Redesigning a nanobody against ribosomal protein mL53

The target is large ribosomal subunit protein mL53, from Euphyllophyta.

Target sequence: MLKFLSRVKIEFNALDPRTASCMEFLAQCNARKAKESNPASQVLVKRRTDDEPPKIAVTFVNGVEEVFDATSTPAQSITTMILQKGQSLETEQMFREAGEPWPVLIPEEELHQPAPVTKNLDCSANLHCLSVV

Starting nanobody, numbered sequentially along the chain: QVQLVESGGGLVQAGGSLRLSCAASGSISSFDAMGWYRQAPGKERELVAAIDISGGRTYYADSVKGRFTISRDNAKNTVYLQMNSLKPEDTAVYYCAALDYERLAAYWGQGTQVTVSS

Predicted structure:
């Protein structure tokens, strides 16, 4: 689930009766698979000593923020909601990249490298596909 | 790398007693909080008792107050739950949990079954 997140902030009082979801969610964030999915993600824990409800705040890699009330929502449900939203946002980005123009010219290729020396080699086999963008 | 290992569970008659232990192994030195959660079949996991390292503060669920006592041995990274006057309603899998603010991490044990027969 950290694949889709740039930041996770988990706030709770460790002595609060409603902490199971926060503790389970934090343990999932610690998992090796989760860390490997996005090593750049930031996981923070804010210690509380008051009666404020446990909460989980996430920032998606596209900058979208969500806050979950962890008092009555199981950690698995919160994880599922994050995965569903993250997949939706990833799908939206793929459509925008496919349908939106990018800068057509990449000057660094023309400035850093000599012109390709053999065009015909590119056209005669599977290399033909490599010379077309 | 950090492992929590529970022991002391089992089958006991109503009114009896059990003592659960949870020992941490691995390279971590201490936890900021440790506690016991329980989960009965078909129910959500609930906090039973917790203890804070720095404040000596404790929490007990209303259903266990006066019957259960949490304690810890910081030198051994071990937490205990003394369970007295056990009731059939206390039947559940009991999980040890620990929180480390410095590593921003939470850890769970595998769970130990406690069964209280009437």
């Amino acid at each position: 689930m950290l694949k889709f997140l740039s930041r996770v902030k988990i706030e709770f009082n460790a002595l609060d009766p409603r902490t199971a979801s926060c503790m389970e969610f934090l343990a999932q964030c610690n998992a090796r698979k989760a860390k490997e999915s996005n090593p750049a993600s930031q996981v923070l824990v804010k210690r509380r000593t008051d009666d404020e409800p446990p909460k989980i705040a996430v920032t998606f890699v596209n900058g979208v923020e969500e806050v979950f009330d962890a008092t009555s929502t199981p950690a698995q449900s919160i994880t599922t909601m994050i995965l569903q939203k993250g997949q939706s946002l990833e799908t939206e980005q793929m459509f925008r990249e496919a349908g939106e123009p990018w800068p057509v010219l990449i000057p660094e290729e023309e400035l850093h490298q000599p012109a390709p020396v053999t065009k015909n080699l590119d056209c005669s086999a599977n290399l033909h596909c490599l010379s077309v963008v | 790398q950090v492992q929590l290992v529970e022991s002391g569970g089992g089958l006991v008659q109503a009114g009896g007693s059990l003592r659960l232990s949870c020992a941490a192994s691995g390279s971590i030195s201490s936890f900021d909080a440790m506690g016991w959660y329980r989960q009965a079949p078909g129910k959500e996991r609930e906090l039973v008792a917790a203890i804070d390292i720095s404040g000596g503060r404790t929490y007990y669920a209303d259903s266990v107050k006066g019957r259960f006592t949490i304690s810890r041995d910081n030198a051994k990274n071990t937490v205990y739950l003394q369970m007295n006057s056990l009731k059939p309603e206390d039947t559940a899998v009991y999980y040890c949990a620990a929180l480390d603010y410095e590593r921003l991490a939470a850890y769970w044990g595998q769970g130990t079954q406690v069964t209280v027969s009437s």

Every structure and outcome here comes from comparing computed models, and none is measured.

1. The binder's Ile51, in CDR2, only grazes target Leu15. Is predicted binding enhanced by Ile51→Pro? Result: No, it is diminished, and the starting design remains the incumbent, or best so far. Proline also just grazes Leu15, while binder Arg45 gains contact with target Ala20. These contacts don't explain the loss; proline may strain the backbone.

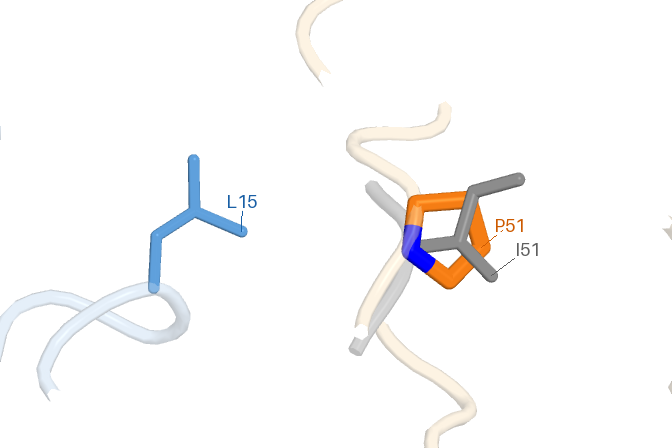
Ile51→Pro beside target Leu15, with the old side chain gray, the new one orange and target residues blue. These views use one predicted model apiece and draw its polar contacts as dashes; only those that persist from model to model count as bonds in the text.

2. Ala105, in CDR3, brushes target Leu26 and Asn30. Would an Ala105→Ser mutant outcompete the incumbent? Result: Plausibly not; the models look evenly matched, so alanine stays. Serine makes the same faint contacts, and its hydroxyl apparently finds no partner.

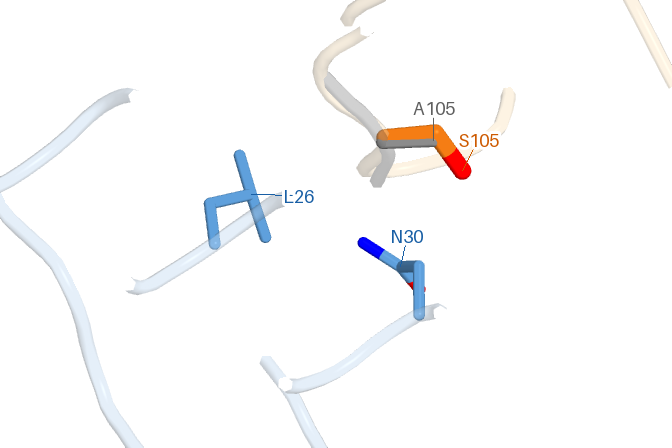
Ala105→Ser beside target Leu26 and Asn30.

3. If the same lightly engaged position carried Ala105→Pro, would binding get stronger? Result: No, it is predicted to weaken greatly. The mutant has no reliable placement on the target. Since serine is tolerated, the likely problem is proline's ring, which restricts the backbone and removes its amide hydrogen.

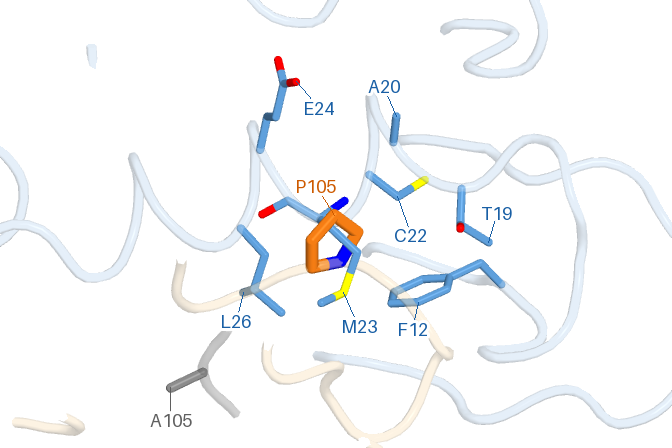
Ala105→Pro laid onto the incumbent's pose, near target Phe12, Met23 and Leu26.

4. Leu99, in CDR3, rests against target Phe12 and Met23. Does Leu99→Pro improve, impair or maintain binding? Result: It likely maintains it, by prediction, and leucine stays. Proline keeps both contacts, perhaps because it too is nonpolar. Binder Asp32 and Tyr101 gain contacts with target Arg47 and Phe12 respectively, but binder Arg45 loses its salt bridge to target Glu24.

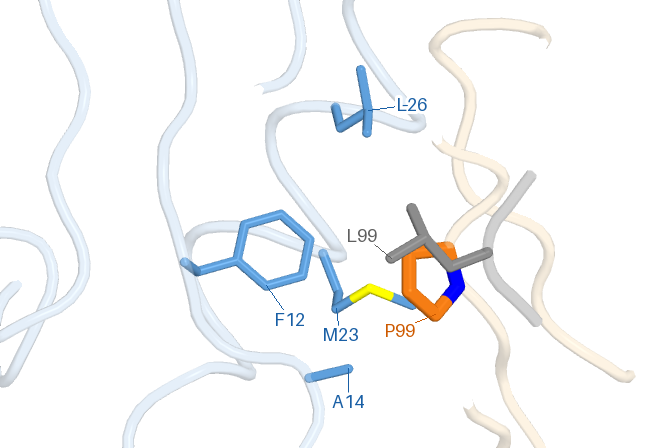
Leu99→Pro among target Phe12, Ala14, Met23 and Leu26.

5. Arg57, in CDR2, leans on target Leu15, and Tyr101, in CDR3, lies against target Val45 and Arg47. Is binding enhanced by Arg57→Val together with Tyr101→Asp? Result: No, predicted binding is sharply diminished. No convincing complex forms in the model. Losing the aromatic ring could be responsible, but this mutant cannot separate the two changes.

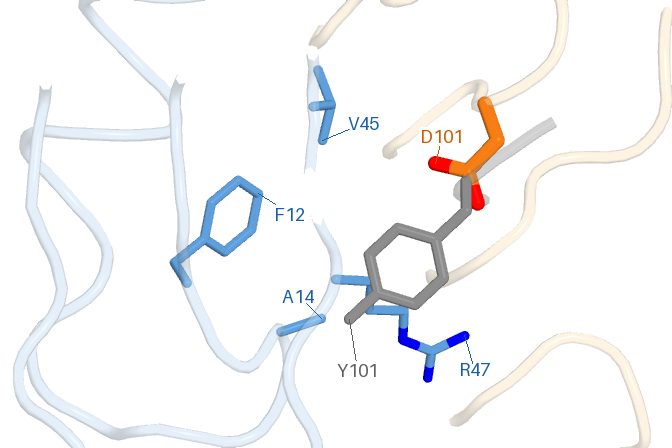
Tyr101→Asp with target Phe12, Ala14, Val45 and Arg47.

6. Would Leu99→Arg, replacing the leucine against target Phe12 and Met23, let the mutant outcompete the incumbent? Result: No, it is expected to lose badly. Its position on the target becomes uncertain. A nonpolar patch that accepts leucine or proline probably cannot accommodate a long, charged side chain.

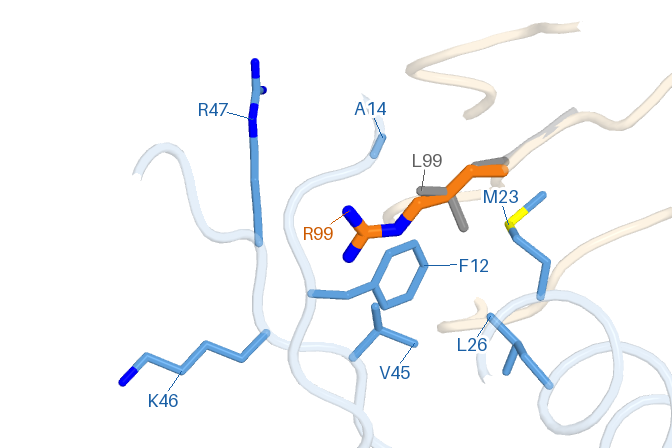
Leu99→Arg laid onto the incumbent's pose, near target Phe12, Met23 and Arg47.

7. Leu104, in CDR3, touches target Val45. If the binder carried Leu104→Asp, would binding get stronger? Result: Yes, it is predicted to strengthen, and this mutant becomes the incumbent. Asp104 lies along target strand residues Val43, Leu44 and Val45 and hydrogen-bonds to the Val45 backbone, while its own backbone bonds to target Asn30. The strand's backbone seems to offer a polar partner that leucine's side chain cannot use.

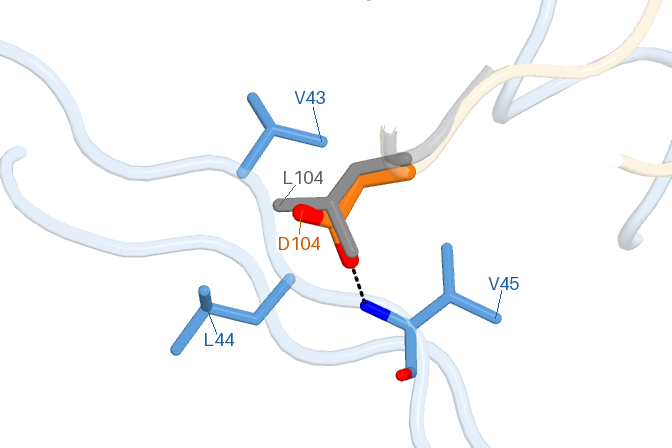
Leu104→Asp beside target Val43, Leu44 and Val45.

8. Ala106, in CDR3, nestles against target helix residues Met23 and Leu26, its backbone hydrogen-bonded to target Asn30. Does Ala106→His improve, impair or maintain binding? Result: Severe impairment is predicted. The model finds no dependable way to dock the mutant, probably because a ring cannot fit where the methyl group sits.

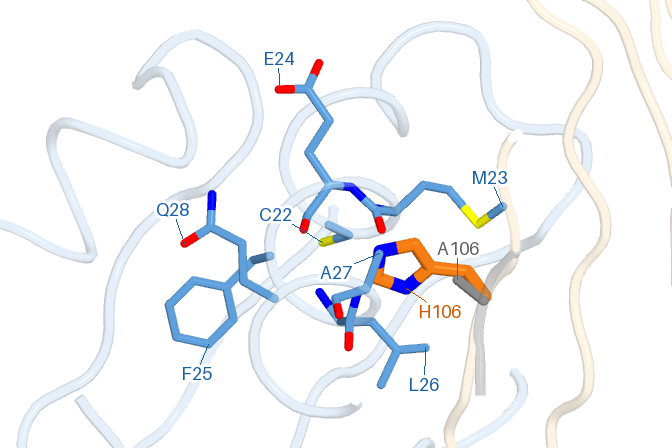
Ala106→His laid onto the incumbent's pose, near target Met23, Leu26 and Ala27.

9. Ala33, in CDR1, scarcely reaches target Ala14. Is binding enhanced by Ala33→Phe? Result: No, modelled binding is essentially unaltered, and the change is dropped. The ring packs against target Ala14 and Leu15, but binder Tyr101 loses a hydrogen bond to the backbone of target Phe12. Gain and loss may cancel.

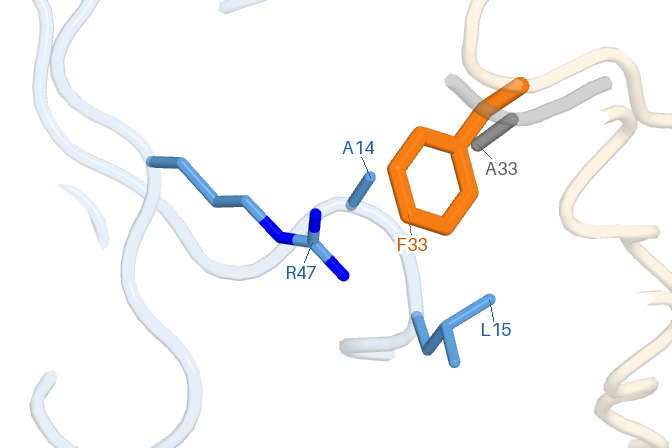
Ala33→Phe with target Ala14, Leu15 and Arg47.

10. Binder Ala105 still only skims target Leu26 and Asn30. Would Ala105→Phe outcompete the incumbent? Result: Plausibly not; they are predicted to be evenly matched, so the incumbent stands. Phenylalanine settles against Asn30, binder Ala50 meets target Leu15, and binder Tyr101 bonds to the backbone of target Ala14. Why these additions bring no advantage is unclear.

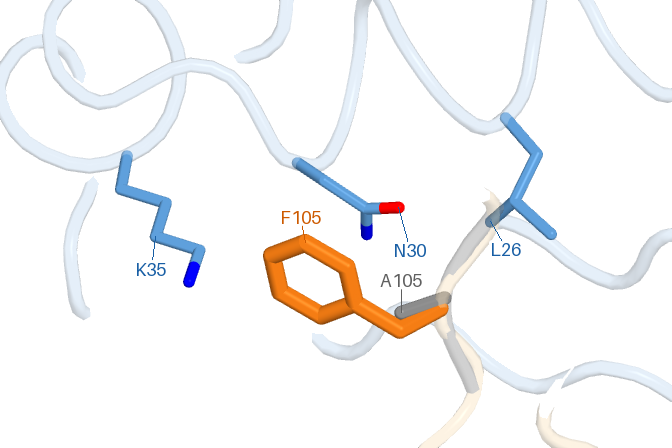
Ala105→Phe with target Leu26, Asn30 and Lys35.

11. Binder Ala106 contacts target Met23, Leu26 and Asn30. With Ala106→Ile, would binding get stronger? Result: No, computed binding weakens drastically. No trustworthy arrangement of the pair emerges. Nonpolar isoleucine fares like histidine, which points to size as the limit.

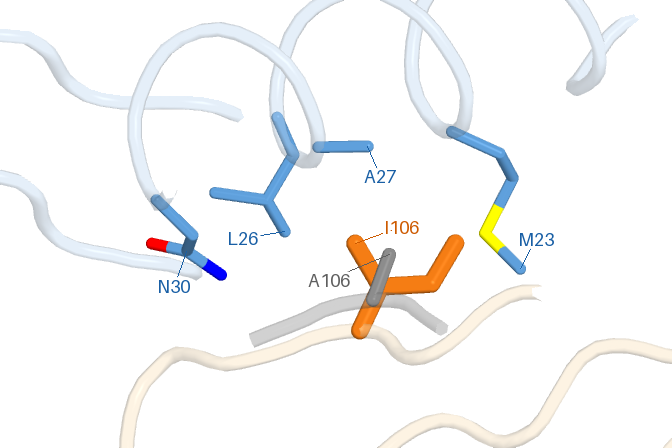
Ala106→Ile with target Met23, Leu26, Ala27 and Asn30.

12. Binder Arg57 rests on target Leu15, while binder Ala105 brushes target Leu26 and Asn30. Does pairing Arg57→Glu with Ala105→Ser improve, impair or maintain binding? Result: It likely improves it, the models suggest, and both changes enter the incumbent. Each new residue keeps its predecessor's contacts, so these don't explain the gain. Serine alone made little difference earlier, hinting at the charge reversal, but Glu57 is never tested alone.

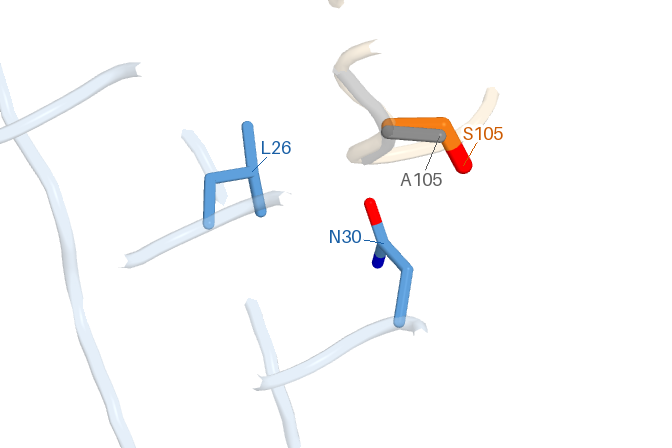
Ala105→Ser, one of the paired changes, with target Leu26 and Asn30.

13. Tyr59, in CDR2, lies on target loop residues Leu15 and Pro17. Is binding enhanced by Tyr59→Ile? Result: Yes, predicted binding is enhanced, and the change is carried forward. Isoleucine keeps both contacts and adds target Asp16, while binder Asp52 and Tyr101 pick up packing against target Leu15 and Ala14 respectively. A compact, branched side chain may let this loop sit closer.

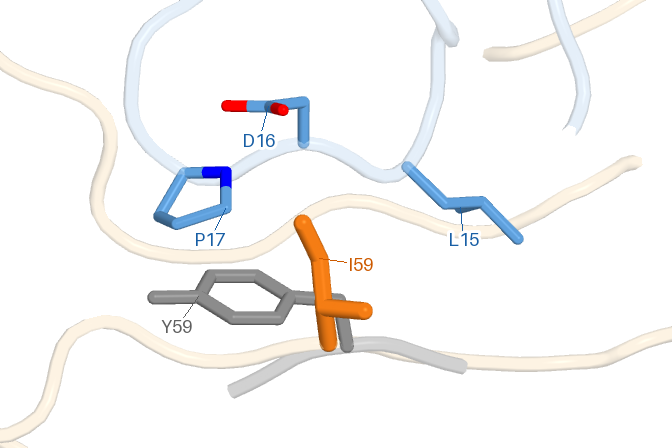
Tyr59→Ile beside target Leu15, Asp16 and Pro17.

14. Binder Tyr101 now hydrogen-bonds to the backbones of target Phe12 and Ala14, and packs against target Ala14, Val45, Lys46 and Arg47. Would Tyr101→Arg outcompete the incumbent? Result: No, it is expected to lose by a wide margin. Arginine holds no stable contact, possibly repelled by the target's Lys46 and Arg47. Binder Leu99 also loses target Ala14. New links to target Arg47, packing from binder Asp32 and a salt bridge from binder Asp52, evidently fail to compensate.

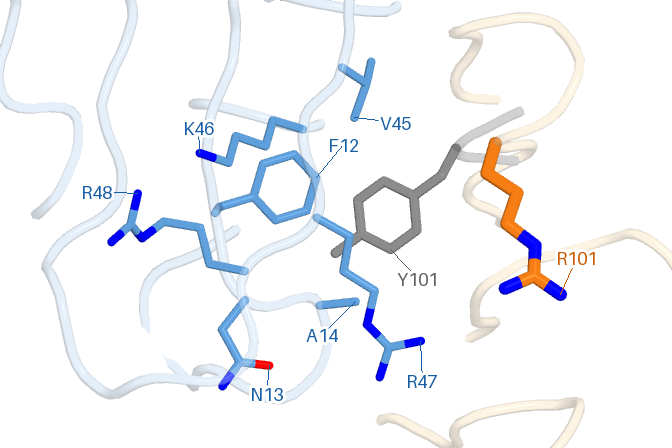
Tyr101→Arg among target Phe12, Ala14, Val45, Lys46 and Arg47.

15. If that same tyrosine, spanning target Phe12 and Arg47, underwent Tyr101→Asp, would binding get stronger? Result: No, it weakens steeply in the model. Aspartate only grazes target Val45 and Arg47. Again binder Leu99 loses target Ala14, and binder Asp32 gains packing against Arg47. With both charges faring poorly, the missing ring and hydroxyl are the likelier cause, and could also account for mutant 5.

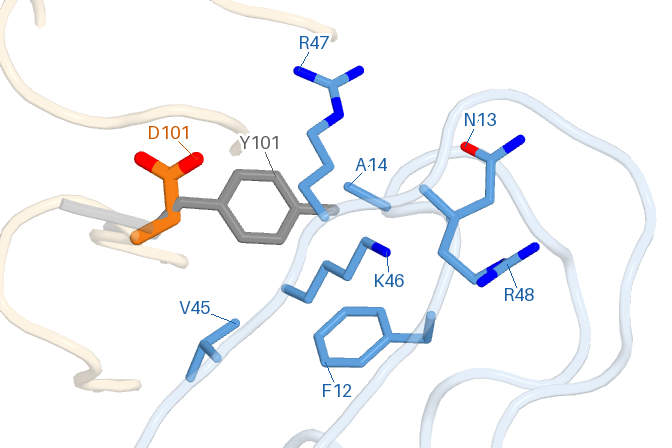
Tyr101→Asp among target Phe12, Ala14, Val45, Lys46 and Arg47.

16. Asp52, in CDR2, touches target Leu15, and binder Asp104 lines the target strand from Val43 to Val45. Does Asp52→Glu with Asp104→Tyr improve, impair or maintain binding? Result: Predicted binding is likely maintained, and neither change is kept. Glu52 still touches Leu15. Tyr104 retains target Leu44, Val45 and the bond to Asn30, but gives up Val43 and the bond to the Val45 backbone. That bond may be replaceable by ring packing, though the two changes could also offset each other.

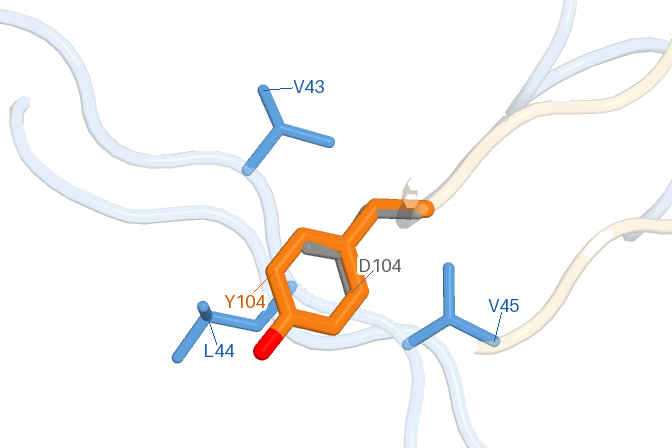
Asp104→Tyr beside target Val43, Leu44 and Val45.

17. Asp32, in CDR1, forms a salt bridge with target Arg47. Is binding enhanced by Asp32→Trp? Result: No, computed binding is greatly diminished. Tryptophan packs against target Ala14 and Arg47, but the charge pair is gone. Binder Tyr101 also loses its bonds to the target backbone, and binder Leu99 loses Ala14, suggesting that the bulky ring disturbs CDR3.

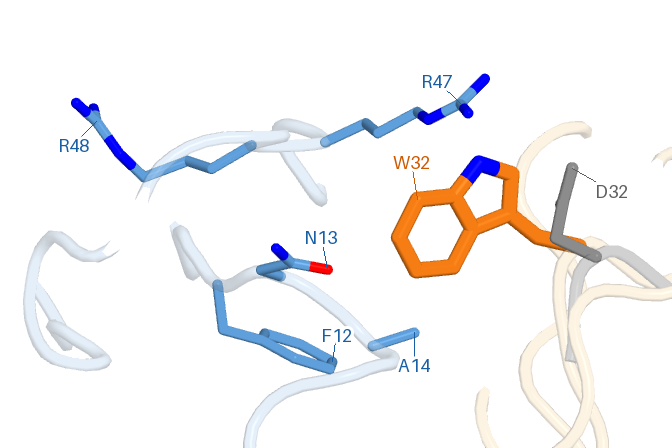
Asp32→Trp with target Phe12, Ala14 and Arg47.

The best design overall is mutant 13, which carries Arg57→Glu, Tyr59→Ile, Leu104→Asp and Ala105→Ser. It is predicted to bind far better than the starting nanobody, with a confidently modelled interface.

Final sequence: QVQLVESGGGLVQAGGSLRLSCAASGSISSFDAMGWYRQAPGKERELVAAIDISGGETIYADSVKGRFTISRDNAKNTVYLQMNSLKPEDTAVYYCAALDYERDSAYWGQGTQVTVSS

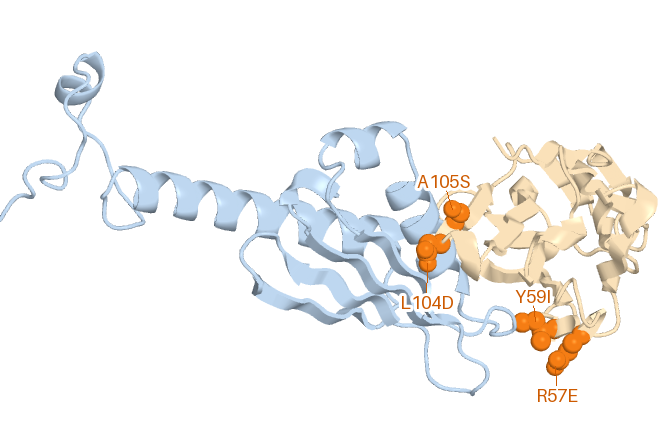
The final complex, with the target pale blue, the binder pale orange and the changed side chains as orange spheres.

What does mL53 want from a binder? The predictions favor a CDR3 that spans the target's helix and strands. That means tyrosine at 101 for packing and hydrogen bonds to the target backbone, a nonpolar residue at 99 against target Phe12 and Met23, and a small alanine at 106 against the helix. At 104, aspartate beats leucine along the target strand, though tyrosine is tolerated alongside Glu52. Position 105 accepts alanine, serine or phenylalanine.

Around that core, the models favor isoleucine at 59 on the target's Leu15 to Pro17 loop, aspartate at 32 facing target Arg47, and Glu57 paired with Ser105 in the binder. Framework residues Tyr37, Arg45 and Trp108 contact the target helix, though no mutant tests them. The changes to avoid are proline at 51 or 105, arginine at 99, either charge at 101, and bulk at 106 or 32. Extra contacts alone do not guarantee a better prediction, especially when they cost Tyr101 its hydrogen bonds.